# Substitutions in a minibinder against a Hyphomicrobiales response regulator

Target response regulator: MVLRGTKFILVAAPDASFRHSLVFALESDDYSVHAFRYAEDAFVSAYVHKAACAVIDDDAVSDWDQVQEQFSRFAKPVILLVDQFRKAPELPAITPLMKPYLGAPLIAAVRNAITDLE

Starting minibinder, 92 residues: MSLKEKVKEYLKEKAEEFGDFMQALLNMIDKDKEKALEAAQAERKATFKQYKKIERENDTSDPEVKAALKYAKRYMSALDIAIEMLIDLVND

This is the structural model for those sequences.
Amino acid sequence: MVLRGTKFILVAAPDASFRHSLVFALESDDYSVHAFRYAEDAFVSAYVHKAACAVIDDDAVSDWDQVQEQFSRFAKPVILLVDQFRKAPELPAITPLMKPYLGAPLIAAVRNAITDLE
Amino acid sequence: MSLKEKVKEYLKEKAEEFGDFMQALLNMIDKDKEKALEAAQAERKATFKQYKKIERENDTSDPEVKAALKYAKRYMSALDIAIEMLIDLVND
Repeated sequence: MVLRGTKFILVAAPDASFRHSLVFALESDDYSVHAFRYAEDAFVSAYVHKAACAVIDDDAVSDWDQVQEQFSRFAKPVILLVDQFRKAPELPAITPLMKPYLGAPLIAAVRNAITDLE
Repeated sequence: MSLKEKVKEYLKEKAEEFGDFMQALLNMIDKDKEKALEAAQAERKATFKQYKKIERENDTSDPEVKAALKYAKRYMSALDIAIEMLIDLVND
């Protein structure tokens, strides 16, 4: 079945201003967004199955063991936003992006992730 | 050139320098200028918090850290100008 209409993105970021900016950037490129404070909540939400990918702030993760399992079950691309000058976690199917310069590469990373699913 | 056109030209220039968020502001001007202003204010606040976190958590004598802080300051300055222009546009 060919997907029609707007693609859905899960977003998790605990800081309200940063979450707002992520939602704005993605909606500006015609994505629909469901935004949460914490990754754990995003992945148990009613929206998980329709999401084409997830954009997750590393600050949105409180339990890395649980979230790694949730990423695996999600089985779709995850873009993990990590603090500059920290090592990114080595996780399968995870694309790390460095904060604070997220607007520059974020949309490209989301487009590439969704294009790889098609 | 109209106020809207001046704002769009500025955002186009800054999208070339700073990337996708500035482009998102540009794309929103014709759709919902109040939403664009709100988003610019949110990004400015988020960038400042990230700036302070880098400053707090890293050795500020490190040239890579200095470059990142300088870039963030330039970005915030560009956002401050964008916010002033967007305020003028919303009130036009």

The site centres on a target helix bearing Ser17, Phe18, Ser21 and Phe24, which binder helices 2 and 3 cover. Helix 3 continues toward a charged patch around target Asp15, Asp59, Asp83 and Lys99. All structures and binding effects here are computed, and none is measured. Each candidate is built on, and compared with, the parent sequence, meaning the best design so far.

## Candidate 1: E43K and E64Q

Binder Glu43, in helix 3, hydrogen-bonds to target Ser21, while binder Glu64, in helix 4, grazes target Phe85. The pair ranks far worse. No reliable bound arrangement emerges, so contacts cannot show which substitution is responsible.

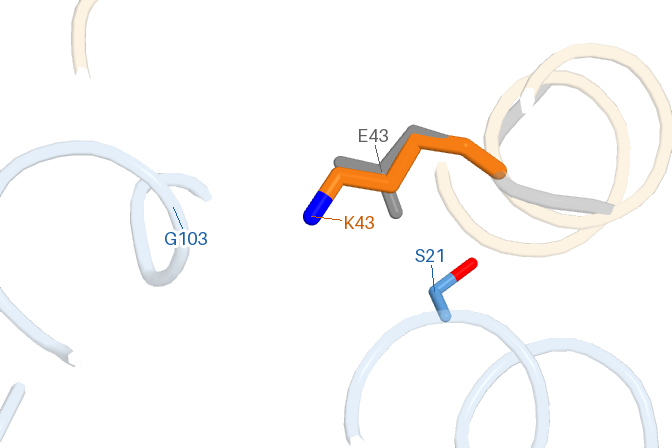
E43K laid onto the parent's pose near target Ser21 and Gly103, with the old side chain gray, the new one orange and target residues blue. Each close-up shows one of several predicted models, with close polar atoms joined by dashes; the text counts only contacts that most of the models share.

## Candidate 2: Y71M

Binder Tyr71, in helix 4, lightly touches target Tyr101. The substitution is predicted to boost binding and joins the parent sequence. Methionine only skims target Tyr101 and Leu102, but binder Gln50 gains a hydrogen bond to target Asp83. A flexible side chain may let the helices settle more favorably.

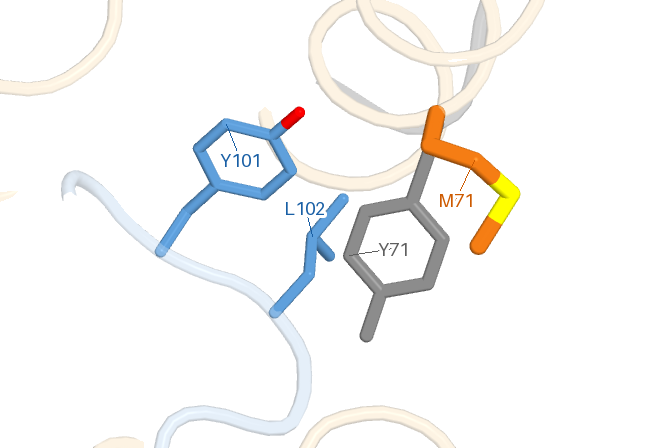
Y71M beside target Tyr101 and Leu102.

## Candidate 3: A46L and K53E

In binder helix 3, Ala46 rests against target Ser17 and Phe18, and Lys53 forms salt bridges with target Asp59 and Asp83. This candidate underperforms badly in silico. Leu46 retains only target Phe18, Glu53 has no lasting partner, and binder Phe21 and Ala42 lose packing. Crowding by leucine and repulsion between acids are both plausible causes.

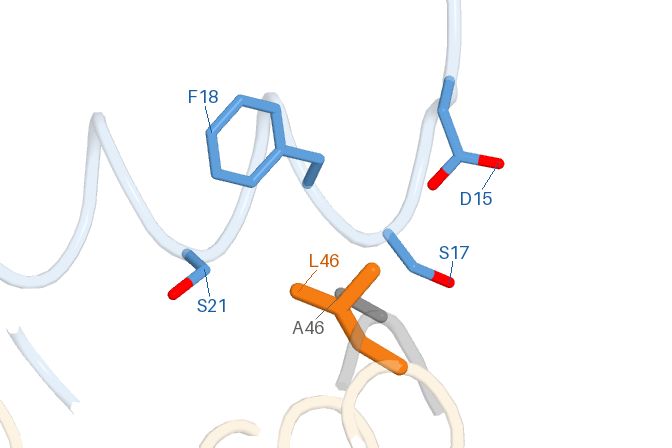
A46L among target Asp15, Ser17, Phe18 and Ser21.

## Candidate 4: Y75F

Binder Tyr75, in helix 4, lies against target Leu102. Removing its hydroxyl is predicted to diminish binding sharply. Phenylalanine keeps that contact, while binder Phe21 loses its packing against target Ser21. These small changes do not explain so large a drop.

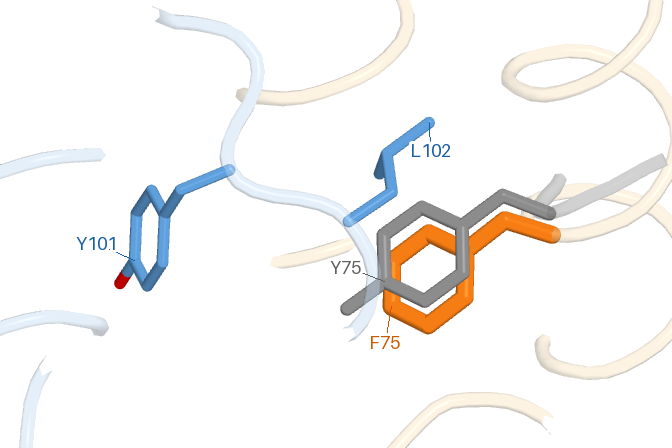
Y75F beside target Tyr101 and Leu102.

## Candidate 5: A46L and A68P

Binder Ala46 sits against target Ser17 and Phe18, and binder Ala68, in helix 4, against target Phe85. Together the substitutions rank far worse, yielding no dependable model of the complex. Proline may disrupt helix 4. A46L now appears in two poor candidates, though never alone.

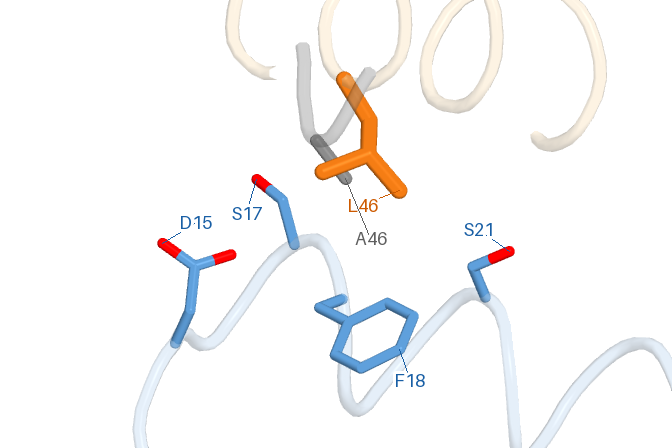
A46L with target Asp15, Ser17, Phe18 and Ser21.

## Candidate 6: E43S

Binder Glu43 hydrogen-bonds to target Ser21 through both backbone and side chain. With serine the ranking is essentially level, and the parent sequence stays. Ser43 only brushes target Ser21. Binder Glu57 loses its salt bridge to target Arg86, while binder Glu64 gains packing against target Phe85. Glutamate's hydrogen bonds at position 43 therefore seem dispensable.

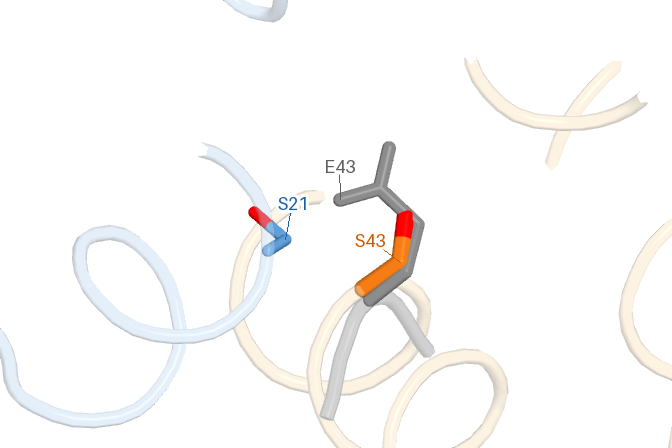
E43S next to target Ser21.

## Candidate 7: K45E

Binder Lys45, in helix 3, just reaches target Ser17. Reversing its charge leaves predicted binding about the same, and the substitution is not kept. Glu45 fits closer to that serine, and binder Met71 to target Tyr101. Charge appears to matter little at this edge of the interface.

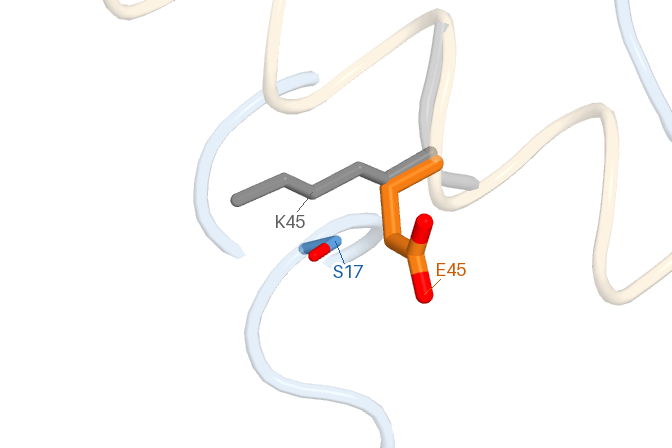
K45E next to target Ser17.

## Candidate 8: F18L and Q50M

Binder Phe18, in helix 1, leans on target Leu102. Binder Gln50, in helix 3, hydrogen-bonds to target Asp83 and contacts target Lys99 and Pro100. The pair is predicted to diminish binding greatly. Leu18 scarcely reaches target Leu102, Met50 keeps only target Pro100, and the salt bridge from binder Glu57 to target Arg86 disappears. Lost aromatic packing, lost polar contacts or both could be responsible.

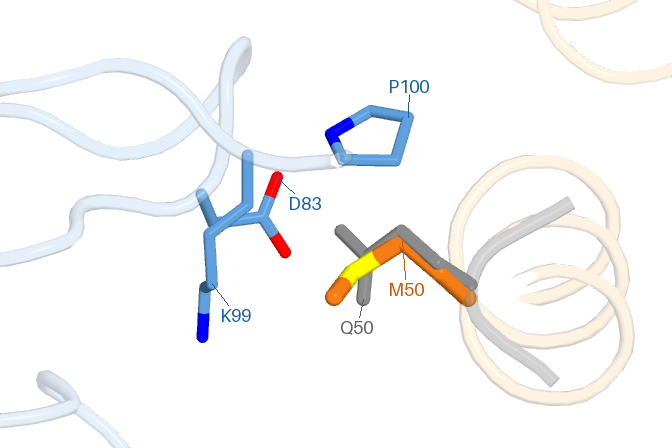
Q50M near target Asp83, Lys99 and Pro100.

## Candidate 9: A72S

Binder Ala72, in helix 4, makes a glancing contact with target Leu102. The candidate matches the parent sequence in silico and is set aside. Serine finds no stable target partner, suggesting that the original contact contributes little.

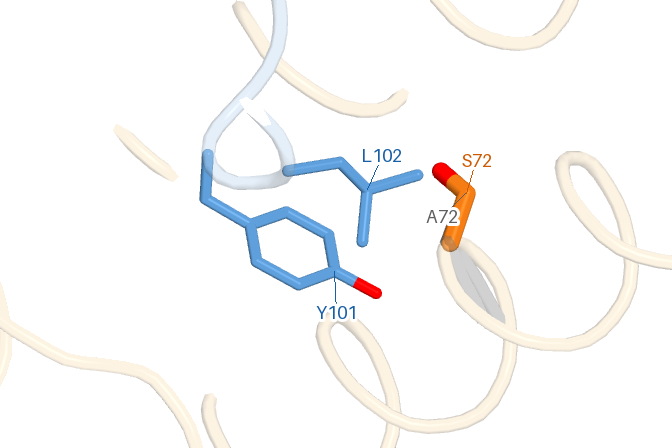
A72S near target Tyr101 and Leu102.

## Candidate 10: F21Y and V65R

Binder Phe21, in helix 2, covers target Ser21 and Phe24, while binder Val65, in helix 4, meets target Phe85. This candidate outperforms the parent sequence in silico, and both substitutions carry forward.

Tyr21 preserves the ring's packing, extends it to target Ala25 and hydrogen-bonds to target Ser21. Arg65 merely grazes target Met98, and binder Asp20 loses packing against target Pro105 and hydrogen bonds to the backbone of target Leu106 and Ile107. A ring with a polar tip plausibly suits this mixed surface, but neither substitution is tested alone.

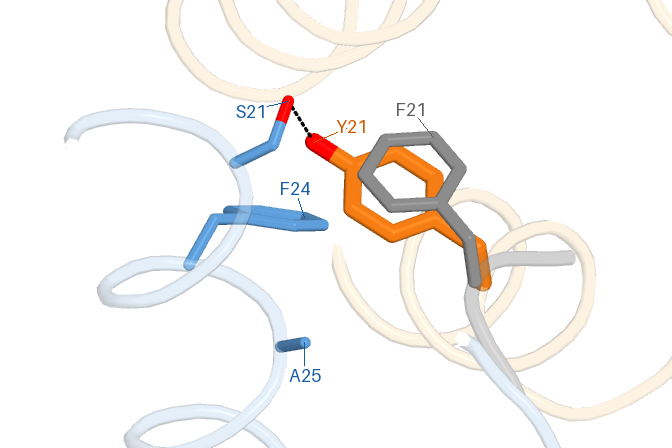
F21Y against target Ser21, Phe24 and Ala25.

## Candidate 11: A39G and Q50E

In binder helix 3, Ala39 contacts target Phe24, and Gln50 now rests on target Lys99. The result ranks far worse. Gly39 hardly touches target His20 and Phe24, while Glu50 meets target Pro100 and brings negative charge near target Asp83. Binder Ala42 and Ile54 lose packing, although helix 2 gains contacts. Repulsion may contribute, as may glycine's missing methyl and low helix propensity.

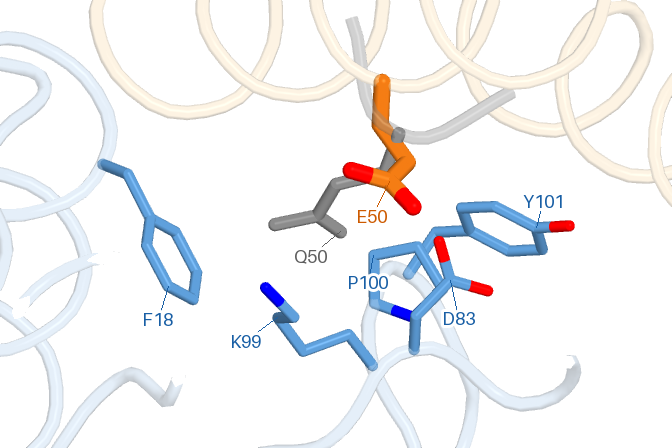
Q50E among target Phe18, Asp83, Lys99, Pro100 and Tyr101.

## Candidate 12: M28Q and I54T

Binder Met28, in helix 2, touches target Phe24, and binder Ile54, in helix 3, touches target Pro100. Predicted binding hardly moves, so the parent sequence stands. Both contacts survive, and Thr54 adds a hydrogen bond to the backbone of target Lys99. Neutral polar residues seem acceptable here when packing persists.

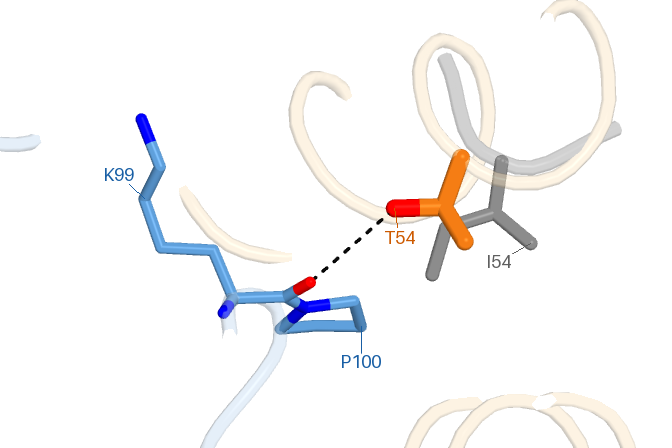
I54T beside target Lys99 and Pro100.

## Candidate 13: Y21N and I54V

Binder Tyr21 spans target Ser21, Phe24 and Ala25, while binder Ile54 abuts target Pro100. In silico, the pair underperforms by a wide margin. Both shorter side chains make only faint contacts, and tyrosine's hydrogen bond is gone. Since position 54 tolerates the similarly sized threonine in candidate 12, losing the ring is the likelier cause, though valine also lacks threonine's hydroxyl.

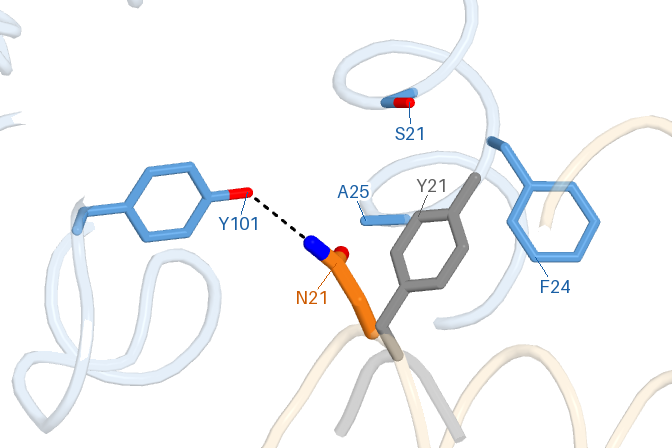
Y21N near target Ser21, Phe24, Ala25 and Tyr101.

## Candidate 14: K45V and N58Q

Binder Lys45 skims target Ser17, and Asn58, in a binder loop, hydrogen-bonds to target Gln84. The candidate ranks about even and is not adopted. Val45 settles against the serine, while Gln58 keeps the hydrogen bond and adds packing against target Gln84 and Phe85. These extra contacts may be too peripheral to matter.

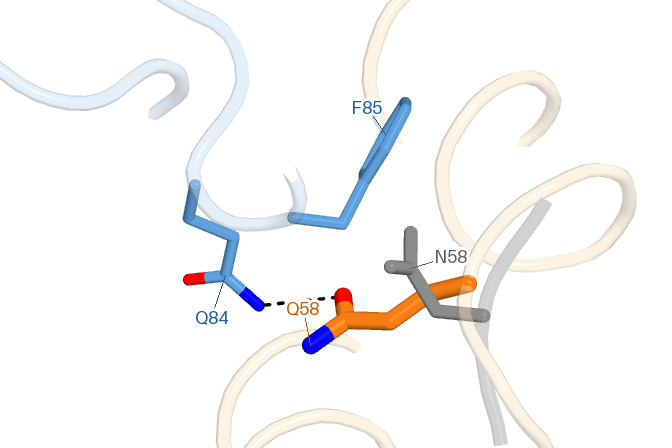
N58Q beside target Gln84 and Phe85.

## Candidate 15: K45Y and Y75M

Binder Lys45 has only its light touch on target Ser17, and binder Tyr75 now lacks any persistent target contact. The substitutions are predicted to diminish binding substantially. Contacts at both positions are unchanged, though binder Lys49 loses packing against target Asp15. Given Y75F and the tolerance of position 45 so far, Tyr75 may support the binder's own fold, but the interface offers no clear explanation.

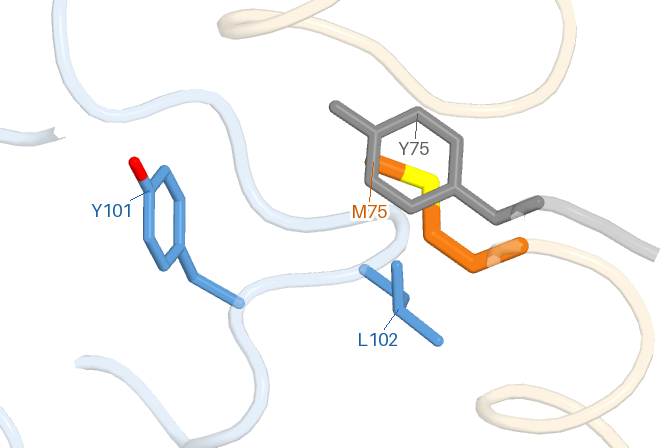
Y75M near target Tyr101 and Leu102.

## Candidate 16: A24I

Binder Ala24, in helix 2, nestles against target Phe24. Isoleucine here ranks far worse. It reaches target Ala25 and Ser28 as well, but binder Ala42 loses packing against target Ser17, as does binder Lys53 against target Asp83. The branched side chain probably acts as a wedge, shifting helix 3.

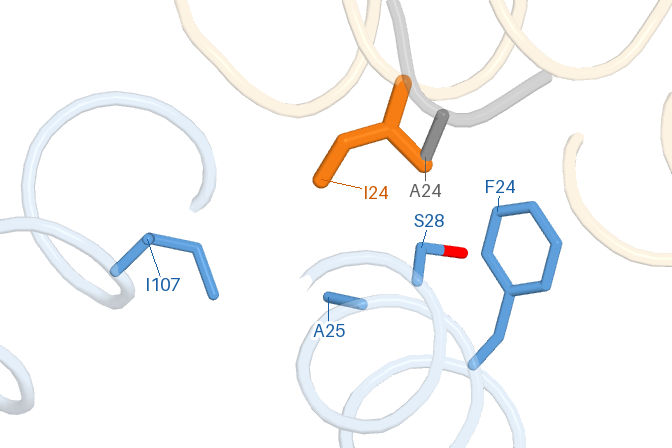
A24I among target Phe24, Ala25, Ser28 and Ile107.

## Final design: F21Y, V65R and Y71M

Candidate 10 is the best overall and ranks far better than the starting design, with a confidently predicted interface.

Final sequence: MSLKEKVKEYLKEKAEEFGDYMQALLNMIDKDKEKALEAAQAERKATFKQYKKIERENDTSDPERKAALKMAKRYMSALDIAIEMLIDLVND

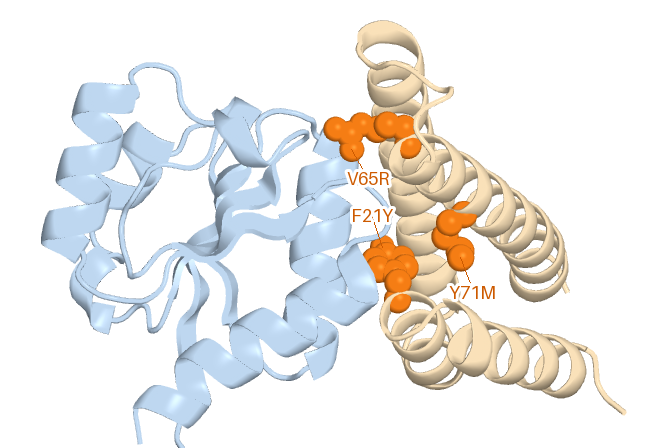
The final complex, with the target pale blue, the binder pale orange and the side chains of F21Y, V65R and Y71M as orange spheres.

## What this target wants from a binder

The predictions favor a close-fitting, largely nonpolar surface around target Phe24, built from binder positions 21, 24, 25, 28 and 39. Position 21 appears to need an aromatic ring, with tyrosine also reaching target Ser21 by a hydrogen bond. Alanine is preferred to a bulky residue at binder position 24, and paired substitutions suggest keeping it at 39 and 46 too.

The target's acids are met by binder lysines: Lys35 pairs with target Glu27, Lys49 with target Asp15, and Lys53 with target Asp59 and Asp83. The favored binder also has neutral, polar Gln50, flexible Met71 and Tyr75 with its hydroxyl intact. Binder positions 28, 43, 45, 54, 58 and 72 accept some variation without predicted gain.

The clearest things to avoid are bulk at binder position 24 and replacement of Tyr75. Paired substitutions also argue against acids at 50 or 53, lysine at 43, loss of the ring at 18 or 21, and glycine or proline within the contacting helices.